Q: The target is a bacterial growth inhibitor.

Target sequence: MTSYKQRDIVLVDFGFSEETGSKKRPALIISSEDYHQSRHDVIVMAITSNVKRTFVGDTRIDEWKTAGLLYPSLVAGIIRTIKHTMVIRKLGVLAQHDFQKVSNSIKKVINL

Starting binder: MTFEELFEKLLKELQNMASENQQDYVDMFKNIMEDFKESGMSDSEMSYEAKKIYEAFKKAINQ

A model of the two together, with the target as the first chain:
């Protein structure tokens, strides 16, 4: 439960549909350890591979291999709060340089 | 061969390779291919990227 940290790249099960099956996707944990300790949730941003569309808040991952991803990917500007039990396992850790870019992108989405 | 035909073929190949504890890889591949359908890519672009991603997943399964 408390084993996940900010910058962790995790595999998340976003739900099952009998029409489509499992919705397992990589995601970046952006929530703090204090948040995790006080609630049974994590805040994540979805990760997608090789998508053509670019929206406000999207961040291309420079060091995707060392982050535990299998293919060039970006962090989508889609922020979700999910139950910690939806996290299946850790895939890796996002490099600090890439996380800084994500942090800057979040400011554009939320205007902080 | 259309992207849909290629997708079905590659998914079956990964499913045949994957053990029960590797189903996550197959599910992840499927979800990436489904995303391509809404990406705005052409059929040839999707097919090219699908083959590259398939090779990455195949290697991960067979390690």
């Amino acid at each position: 439960m408390t084993s996940y940290k900010q910058r962790d790249i995790v595999l998340v099960d976003f739900g099952f549909s009998e029409e489509t099956g499992s919705k397992k996707r990589p995601a970046l944990i952006i929530s703090s350890e204090d948040y995790h300790q006080s609630r049974h949730d994590v805040i994540v941003m979805a990760i997608t591979s090789n998508v053509k569309r670019t929206f406000v808040g999207d961040t291309r991952i420079d060091e995707w291999k060392t982050a535990g991803l299998l293919y060039p990917s970006l962090v989508a500007g889609i922020i979700r709060t999910i139950k910690h039990t939806m996290v299946i396992r850790k895939l890796g850790v996002l490099a600090q340089h890439d996380f800084q870019k994500v942090s800057n992108s979040i400011k554009k989405v939320i205007n902080l | 061969m259309t992207f849909e035909e290629l997708f079905e073929k590659l998914l079956k190949e990964l499913q045949n390779m994957a053990s029960e504890n590797q189903q996550d890889y197959v599910d992840m591949f499927k979800n990436i291919m489904e995303d391509f359908k809404e990406s705005g890519m052409s059929d040839s672009e999707m097919s090219y990227e699908a083959k590259k991603i398939y090779e990455a997943f195949k290697k991960a399964i067979n390690q």

All structures and binding effects here are computational predictions, not experimental measurements.

On the binder's second helix, D35 forms a salt bridge with target R25, and F36 grazes target S49. Weaker or stronger: the binder with D35A and F36H?

A: Much weaker, by prediction, and no reliable bound arrangement emerges. Alanine cannot pair with arginine's charge, a plausible cost, though the histidine may share the blame. The starting binder remains the parent, the design on which substitutions are made.

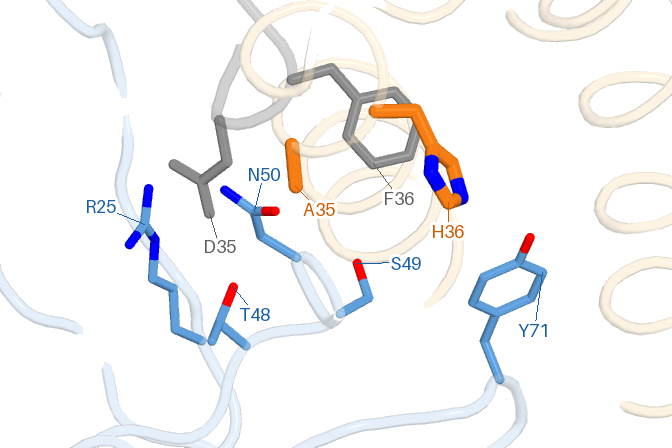
D35A and F36H near target R25, S49 and Y71, with old side chains gray, new ones orange and target residues blue. In every panel, a dashed line is a polar contact in that particular model; the discussion ignores those that don't recur across predictions.

Q: Binder D27, also on the second helix, lies against target K24 and pairs with its charge. Will D27L, with F36Y at the light contact with target S49, let the binder engage more strongly?

A: No, less strongly in the prediction, and its placement is uncertain. Leucine offers the lysine no negative charge, but that effect cannot be separated from the tyrosine's.

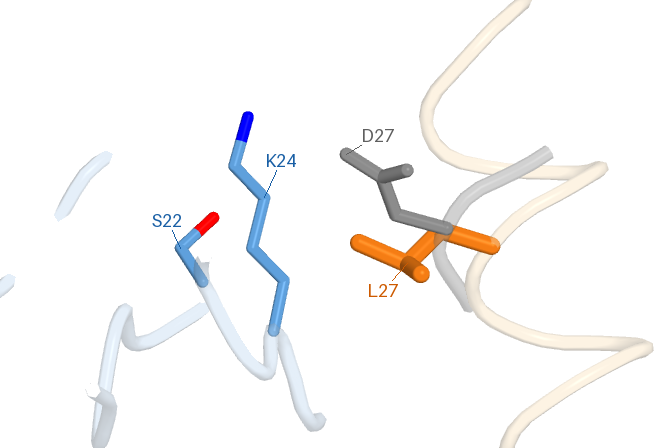
D27L beside target S22 and K24.

Q: Binder A60, on the third helix, rests on target L70. What's the verdict on A60R?

A: Neutral: predicted binding is about unchanged. Arginine still meets target L70, presumably through its hydrocarbon stem, while binder M41 loses contact with target K52. The parent keeps alanine.

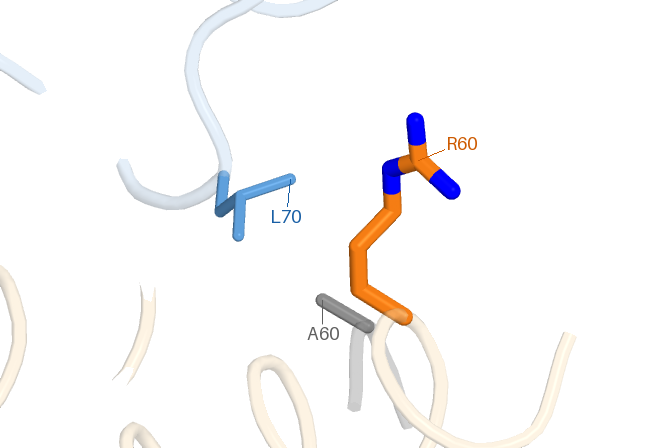
A60R beside target L70.

Q: On the same helix, binder I53 sits against target Y71, and binder A56 brushes target L70. What happens to binding with I53K and A56V?

A: It is expected to deteriorate, with no dependable complex to inspect. A charge beside the aromatic ring may be unwelcome, or valine may crowd the leucine. Neither is kept.

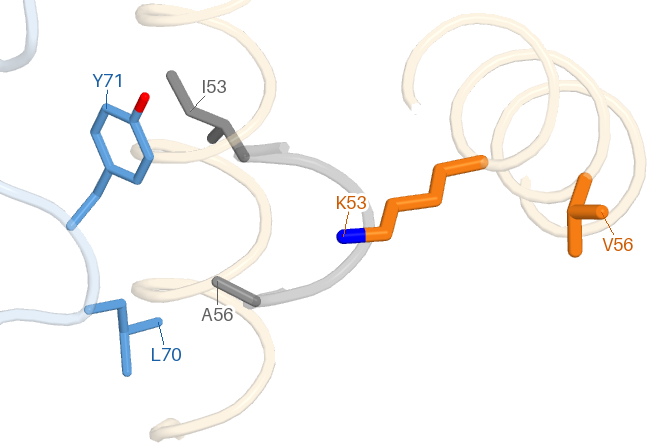
I53K and A56V, overlaid on the parent's pose, near target L70 and Y71.

Q: Binder D27 has its salt bridge to target K24, and E49, on the binder's third helix, hydrogen-bonds to target Y71. Weaker or stronger with D27Y and E49N?

A: Weaker, as modelled, and the binding geometry is unresolved. Both substitutions remove a carboxylate that has a partner, so either could be responsible. The parent stands.

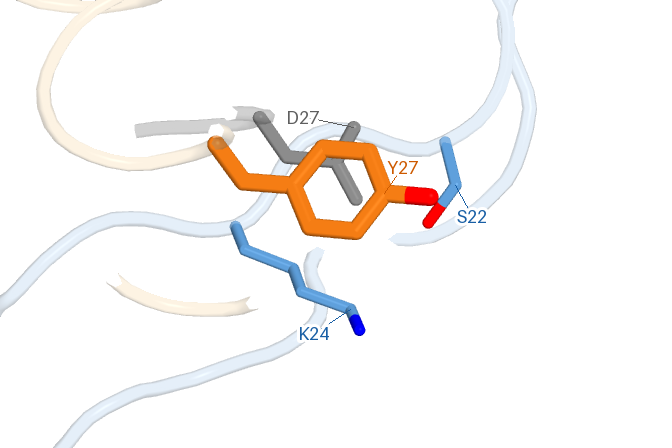
D27Y near target S22 and K24.

Q: Binder D35 pairs with target R25, and M41, in a binder loop, leans on target K52. Will D35K and M41R let the binder engage more strongly?

A: No, predicted binding is far weaker, with no convincing fit. Each substitution puts a positive charge near a positive target residue, so repulsion at either site is plausible. Both are dropped.

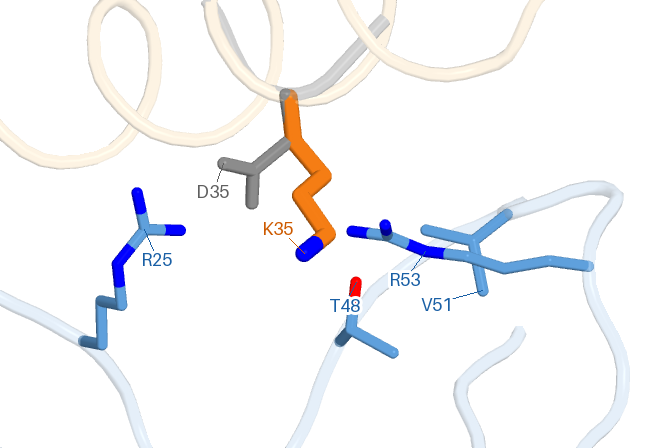
D35K, overlaid on the parent's pose, near target R25, T48, V51 and R53.

Q: What's the verdict on I53E alone, replacing the binder isoleucine against target Y71?

A: Unfavourable, with much weaker computed binding and no trustworthy placement. Glutamate is costly to shield from water, and together with the I53K design this suggests that binder position 53 tolerates charge poorly. The parent is unchanged.

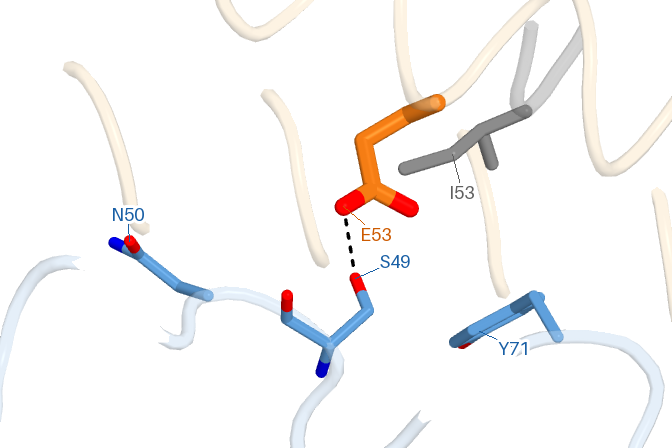
I53E near target S49, N50 and Y71.

Q: Binder I53 contacts target Y71, and binder F57, a helical turn along, contacts target L70. What happens to binding when the binder carries I53A and F57Y?

A: Predicted binding improves, and this design becomes the parent. A53 and Y57 keep those same partners, while binder D35 gains contacts with target T48 and N50 and a hydrogen bond to the backbone of target S49. The smaller alanine may let the binder settle closer, but the tyrosine could matter as well.

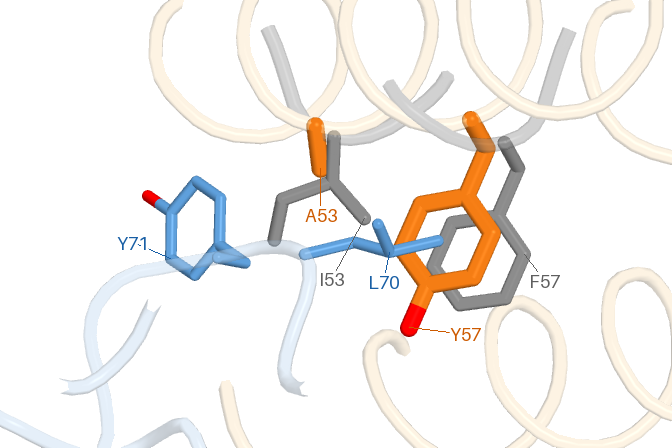
I53A and F57Y against target L70 and Y71.

Q: Binder D35 now pairs with target R25, hydrogen-bonds to target T48 and the S49 backbone, and nestles against target T48, S49 and N50. Weaker or stronger with D35Q?

A: Weaker, by prediction. Glutamine keeps both hydrogen bonds but loses the salt bridge and the packing against target S49 and N50. Aspartate's charge and compact shape probably both count here, and it stays.

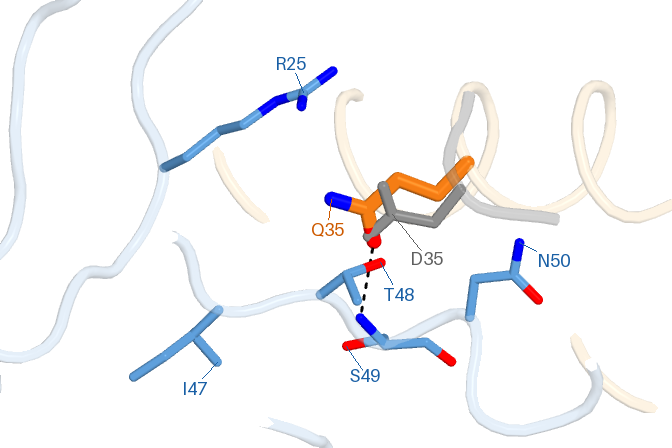
D35Q among target R25, I47, T48, S49 and N50.

Q: Binder I32, on the second helix, only skims target S49 and Y71 in this parent. Will I32V let the binder engage more strongly?

A: Yes, more strongly, as computed. Although valine is one carbon smaller, it makes fuller contact with both target residues, which suggests a tight space that it fits more comfortably. V32 is carried forward.

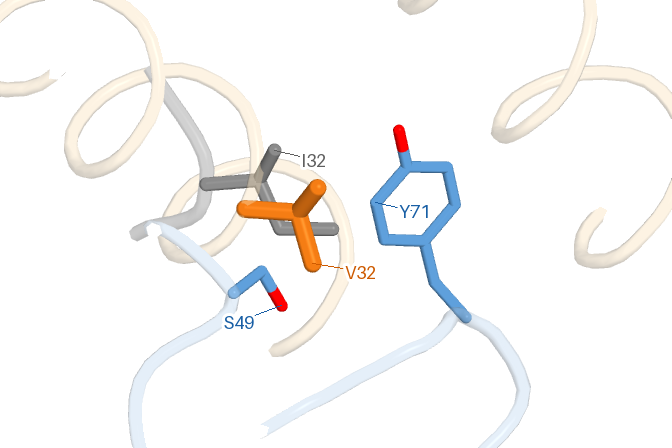
I32V beside target S49 and Y71.

Q: Binder V32 now sits against target S49 and Y71, while binder E49 both lies against that tyrosine and hydrogen-bonds to it. What's the verdict on V32N with E49W?

A: Unfavourable, with far weaker predicted binding. Binder N32 and D35 each gain a hydrogen bond to target S49, but W49 touches target Y71 without one, and binder E38 loses a backbone hydrogen bond with target N50. Burying a polar amide or losing the bond to the tyrosine could outweigh the gains. The parent stays.

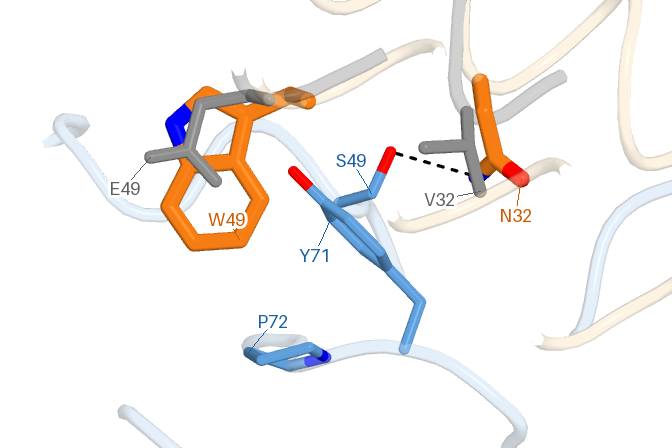
V32N and E49W near target S49, Y71 and P72.

Q: Binder E49 holds target Y71, and binder A56 now rests on target L70. What happens to binding with E49I and A56T?

A: It is predicted to deteriorate sharply, leaving no reliable complex. Isoleucine cannot supply glutamate's hydrogen bond, and threonine may be too bulky or polar beside the leucine. Both also branch close to the backbone, which tends to suit helices less well. Neither is retained.

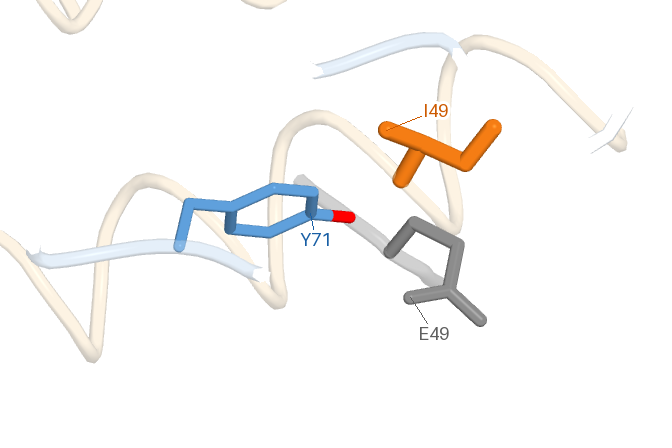
E49I beside target Y71.

Q: Binder M17, on the first helix, and N21, in the following loop, have no consistent contact with the target. Weaker or stronger with M17L and N21E?

A: Neither, in the prediction. The new side chains also find no lasting partner on the target, which probably explains the level result. The parent is kept.

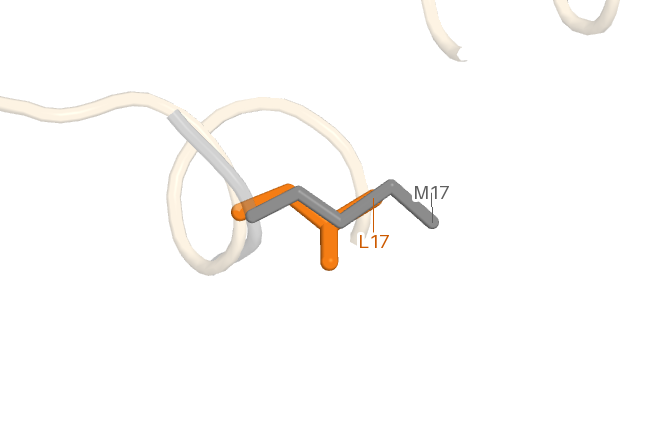
M17L, with no target residue close enough to show.

Q: Binder N62, at the end of the third helix, likewise lacks a regular target contact. Will M17L with N62L let the binder engage more strongly?

A: No, about as strongly, as modelled. Neither leucine settles against the target, and a hydrophobic side chain presumably adds little without a surface to cover. These are left out too.

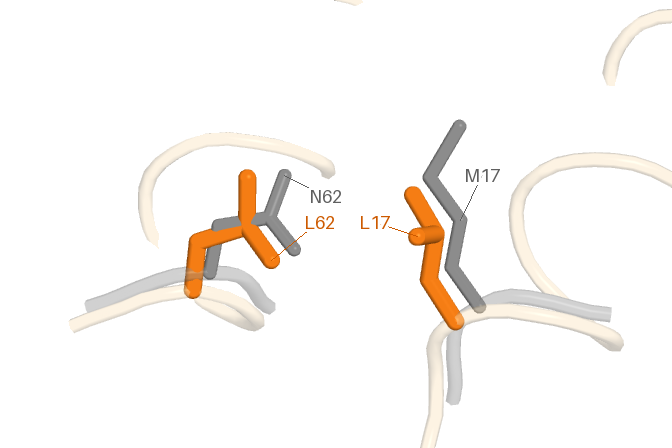
M17L and N62L, with no target residue near enough to draw.

Q: On the binder's second helix, N31 hydrogen-bonds to the backbone of target K24 and lies against target R25. Binder K52, on the third, has no persistent target contact. What's the verdict on N31S with K52I?

A: Favourable: predicted binding improves, making this the new parent. S31 stays against target R25 without the backbone bond, and I52 just reaches target Y71. Binder D24 loses its salt bridge to target K24, and binder D35 its contact with target N50. These contacts do not readily explain the gain, and neither substitution can be credited alone.

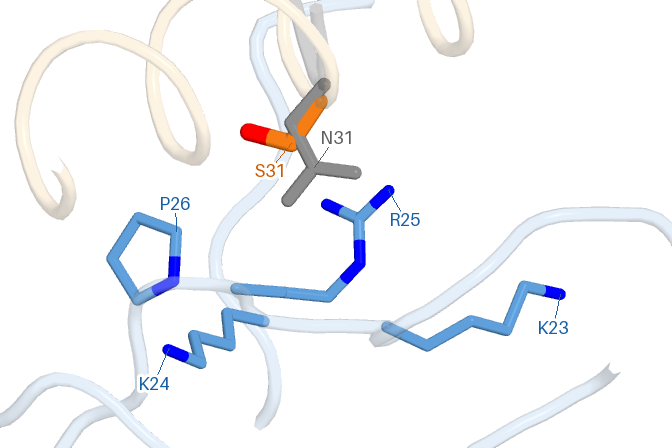
N31S near target K23, K24, R25 and P26.

Q: Late in the second helix, binder E38 makes backbone hydrogen bonds with target N50 and R53, both of which binder S39 grazes. What happens to binding with E38H and S39N?

A: It is expected to deteriorate. N39 hydrogen-bonds to the backbone of target S49, K52 and R53 and presses against target N50 and K52. However, H38 only brushes the glutamate's former partners, and binder M41 comes away from target K52. The new bonds apparently fail to repay those losses, so the parent stands.

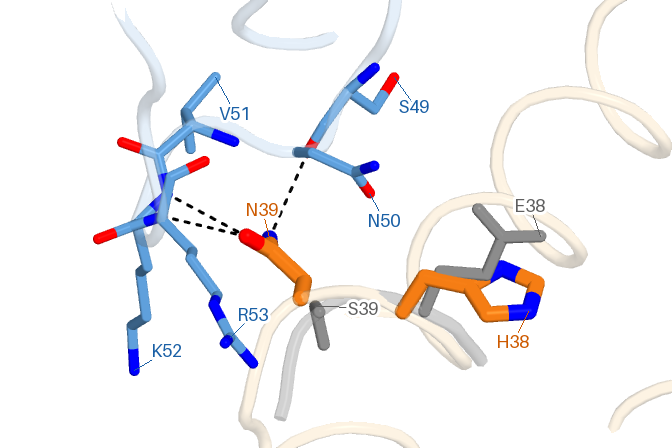
S39N and E38H along the target loop from S49 to R53.

Q: Binder K30, on the second helix, lightly touches target T20, and binder Y57 rests on target L70. Weaker or stronger with K30E and Y57F?

A: Far weaker, by prediction. E30 has no stable target contact, F57 only skims target L70, and binder E38 loses its backbone bond with target N50. That is despite binder M28 gaining contacts with target L69 and L70, and binder E34 pairing with target K23. Looser packing at position 57 may contribute, but so may the charge reversal. Neither is kept.

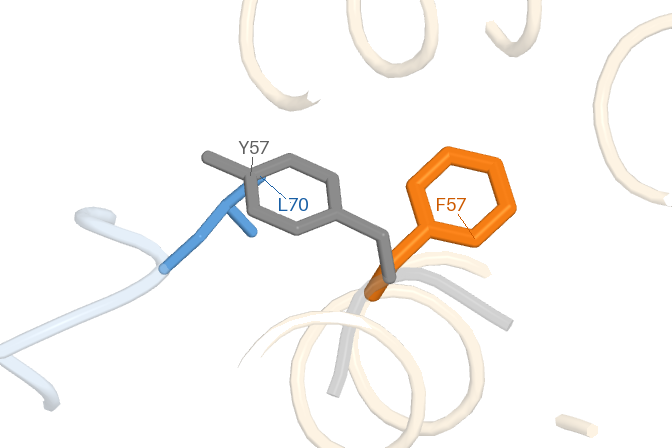
Y57F beside target L70.

Q: Will K30M alone, at that light contact with target T20, let the binder engage more strongly?

A: No, computed binding is about the same. Methionine grazes target S22 instead, so lysine's positive charge seems dispensable at this edge. The parent keeps K30.

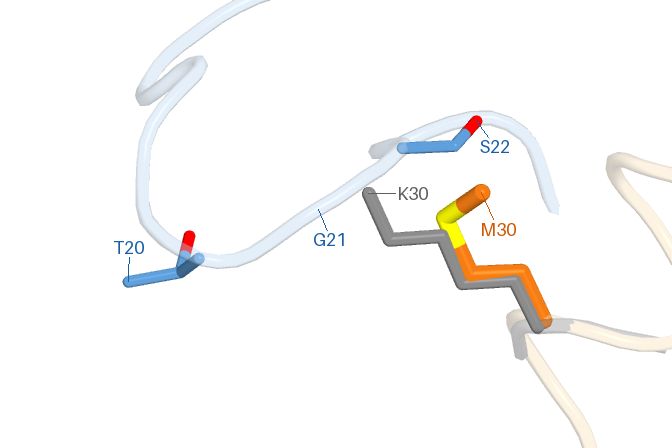
K30M near target T20, G21 and S22.

Q: Binder E8, on the first helix, makes no sustained contact with the target. What's the verdict on E8A?

A: Neutral, with predicted binding essentially unchanged. Alanine makes no sustained contact either, as fits a position outside the interface, and it is not adopted.

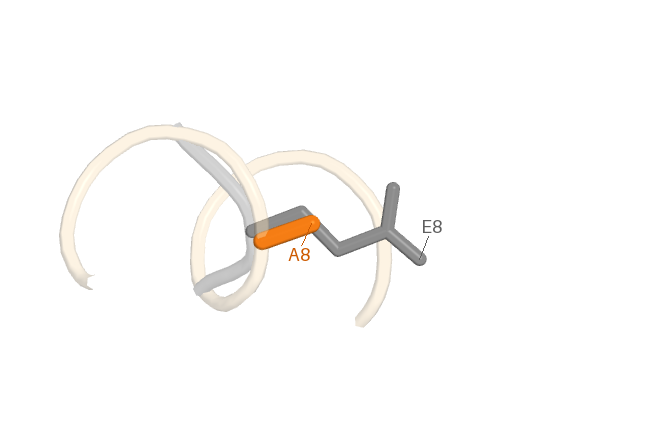
E8A, with no target residue within drawing range.

Q: Which design comes out best overall?

A: The one carrying N31S, I32V, K52I, I53A and F57Y. It is predicted to bind far better than the starting binder, with a confidently modelled interface.

Final binder: MTFEELFEKLLKELQNMASENQQDYVDMFKSVMEDFKESGMSDSEMSYEAKIAYEAYKKAINQ

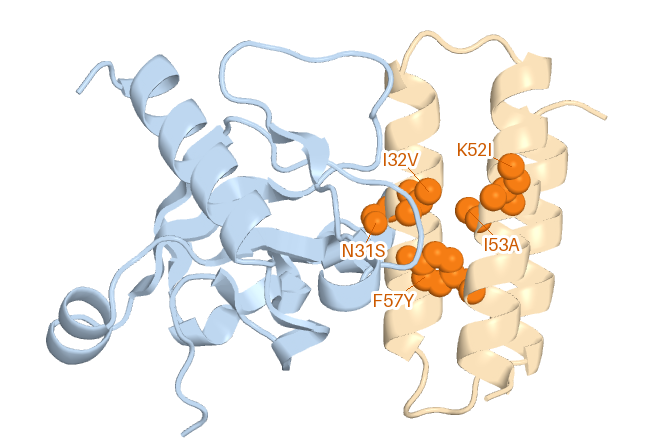
The whole final complex, with the target pale blue, the binder pale orange and side chains that differ from the start as orange spheres.

Q: What does this target want from a binder?

A: The predictions favor acidic side chains along the binder's second helix, facing the target's positive ones: binder D24 with target R89, D27 with target K24, and D35 with target R25. The evidence is clearest for D35, which also hydrogen-bonds to target T48 and S49, and where even glutamine falls short. Nearby, binder M28 covers target L11 and L91, while binder E38 and M41 hold the target loop from N50 to R53.

They also favor close packing around two target loop residues. Binder Y25, A56 and Y57 surround target L70. Binder V32, F36 and A53 meet target Y71, with binder E49 adding a hydrogen bond. Valine is preferred to isoleucine at binder position 32, whereas A53 with Y57, and S31 with I52, are supported only as pairs.

The predictions argue against charge at binder position 53 and against giving up D35. Designs that replace binder D27 or E49 also fare worse, though always alongside another substitution. The substitutions made wholly outside the interface bring no predicted gain, and extra hydrogen bonds appear to be a poor trade when established contacts are lost with them.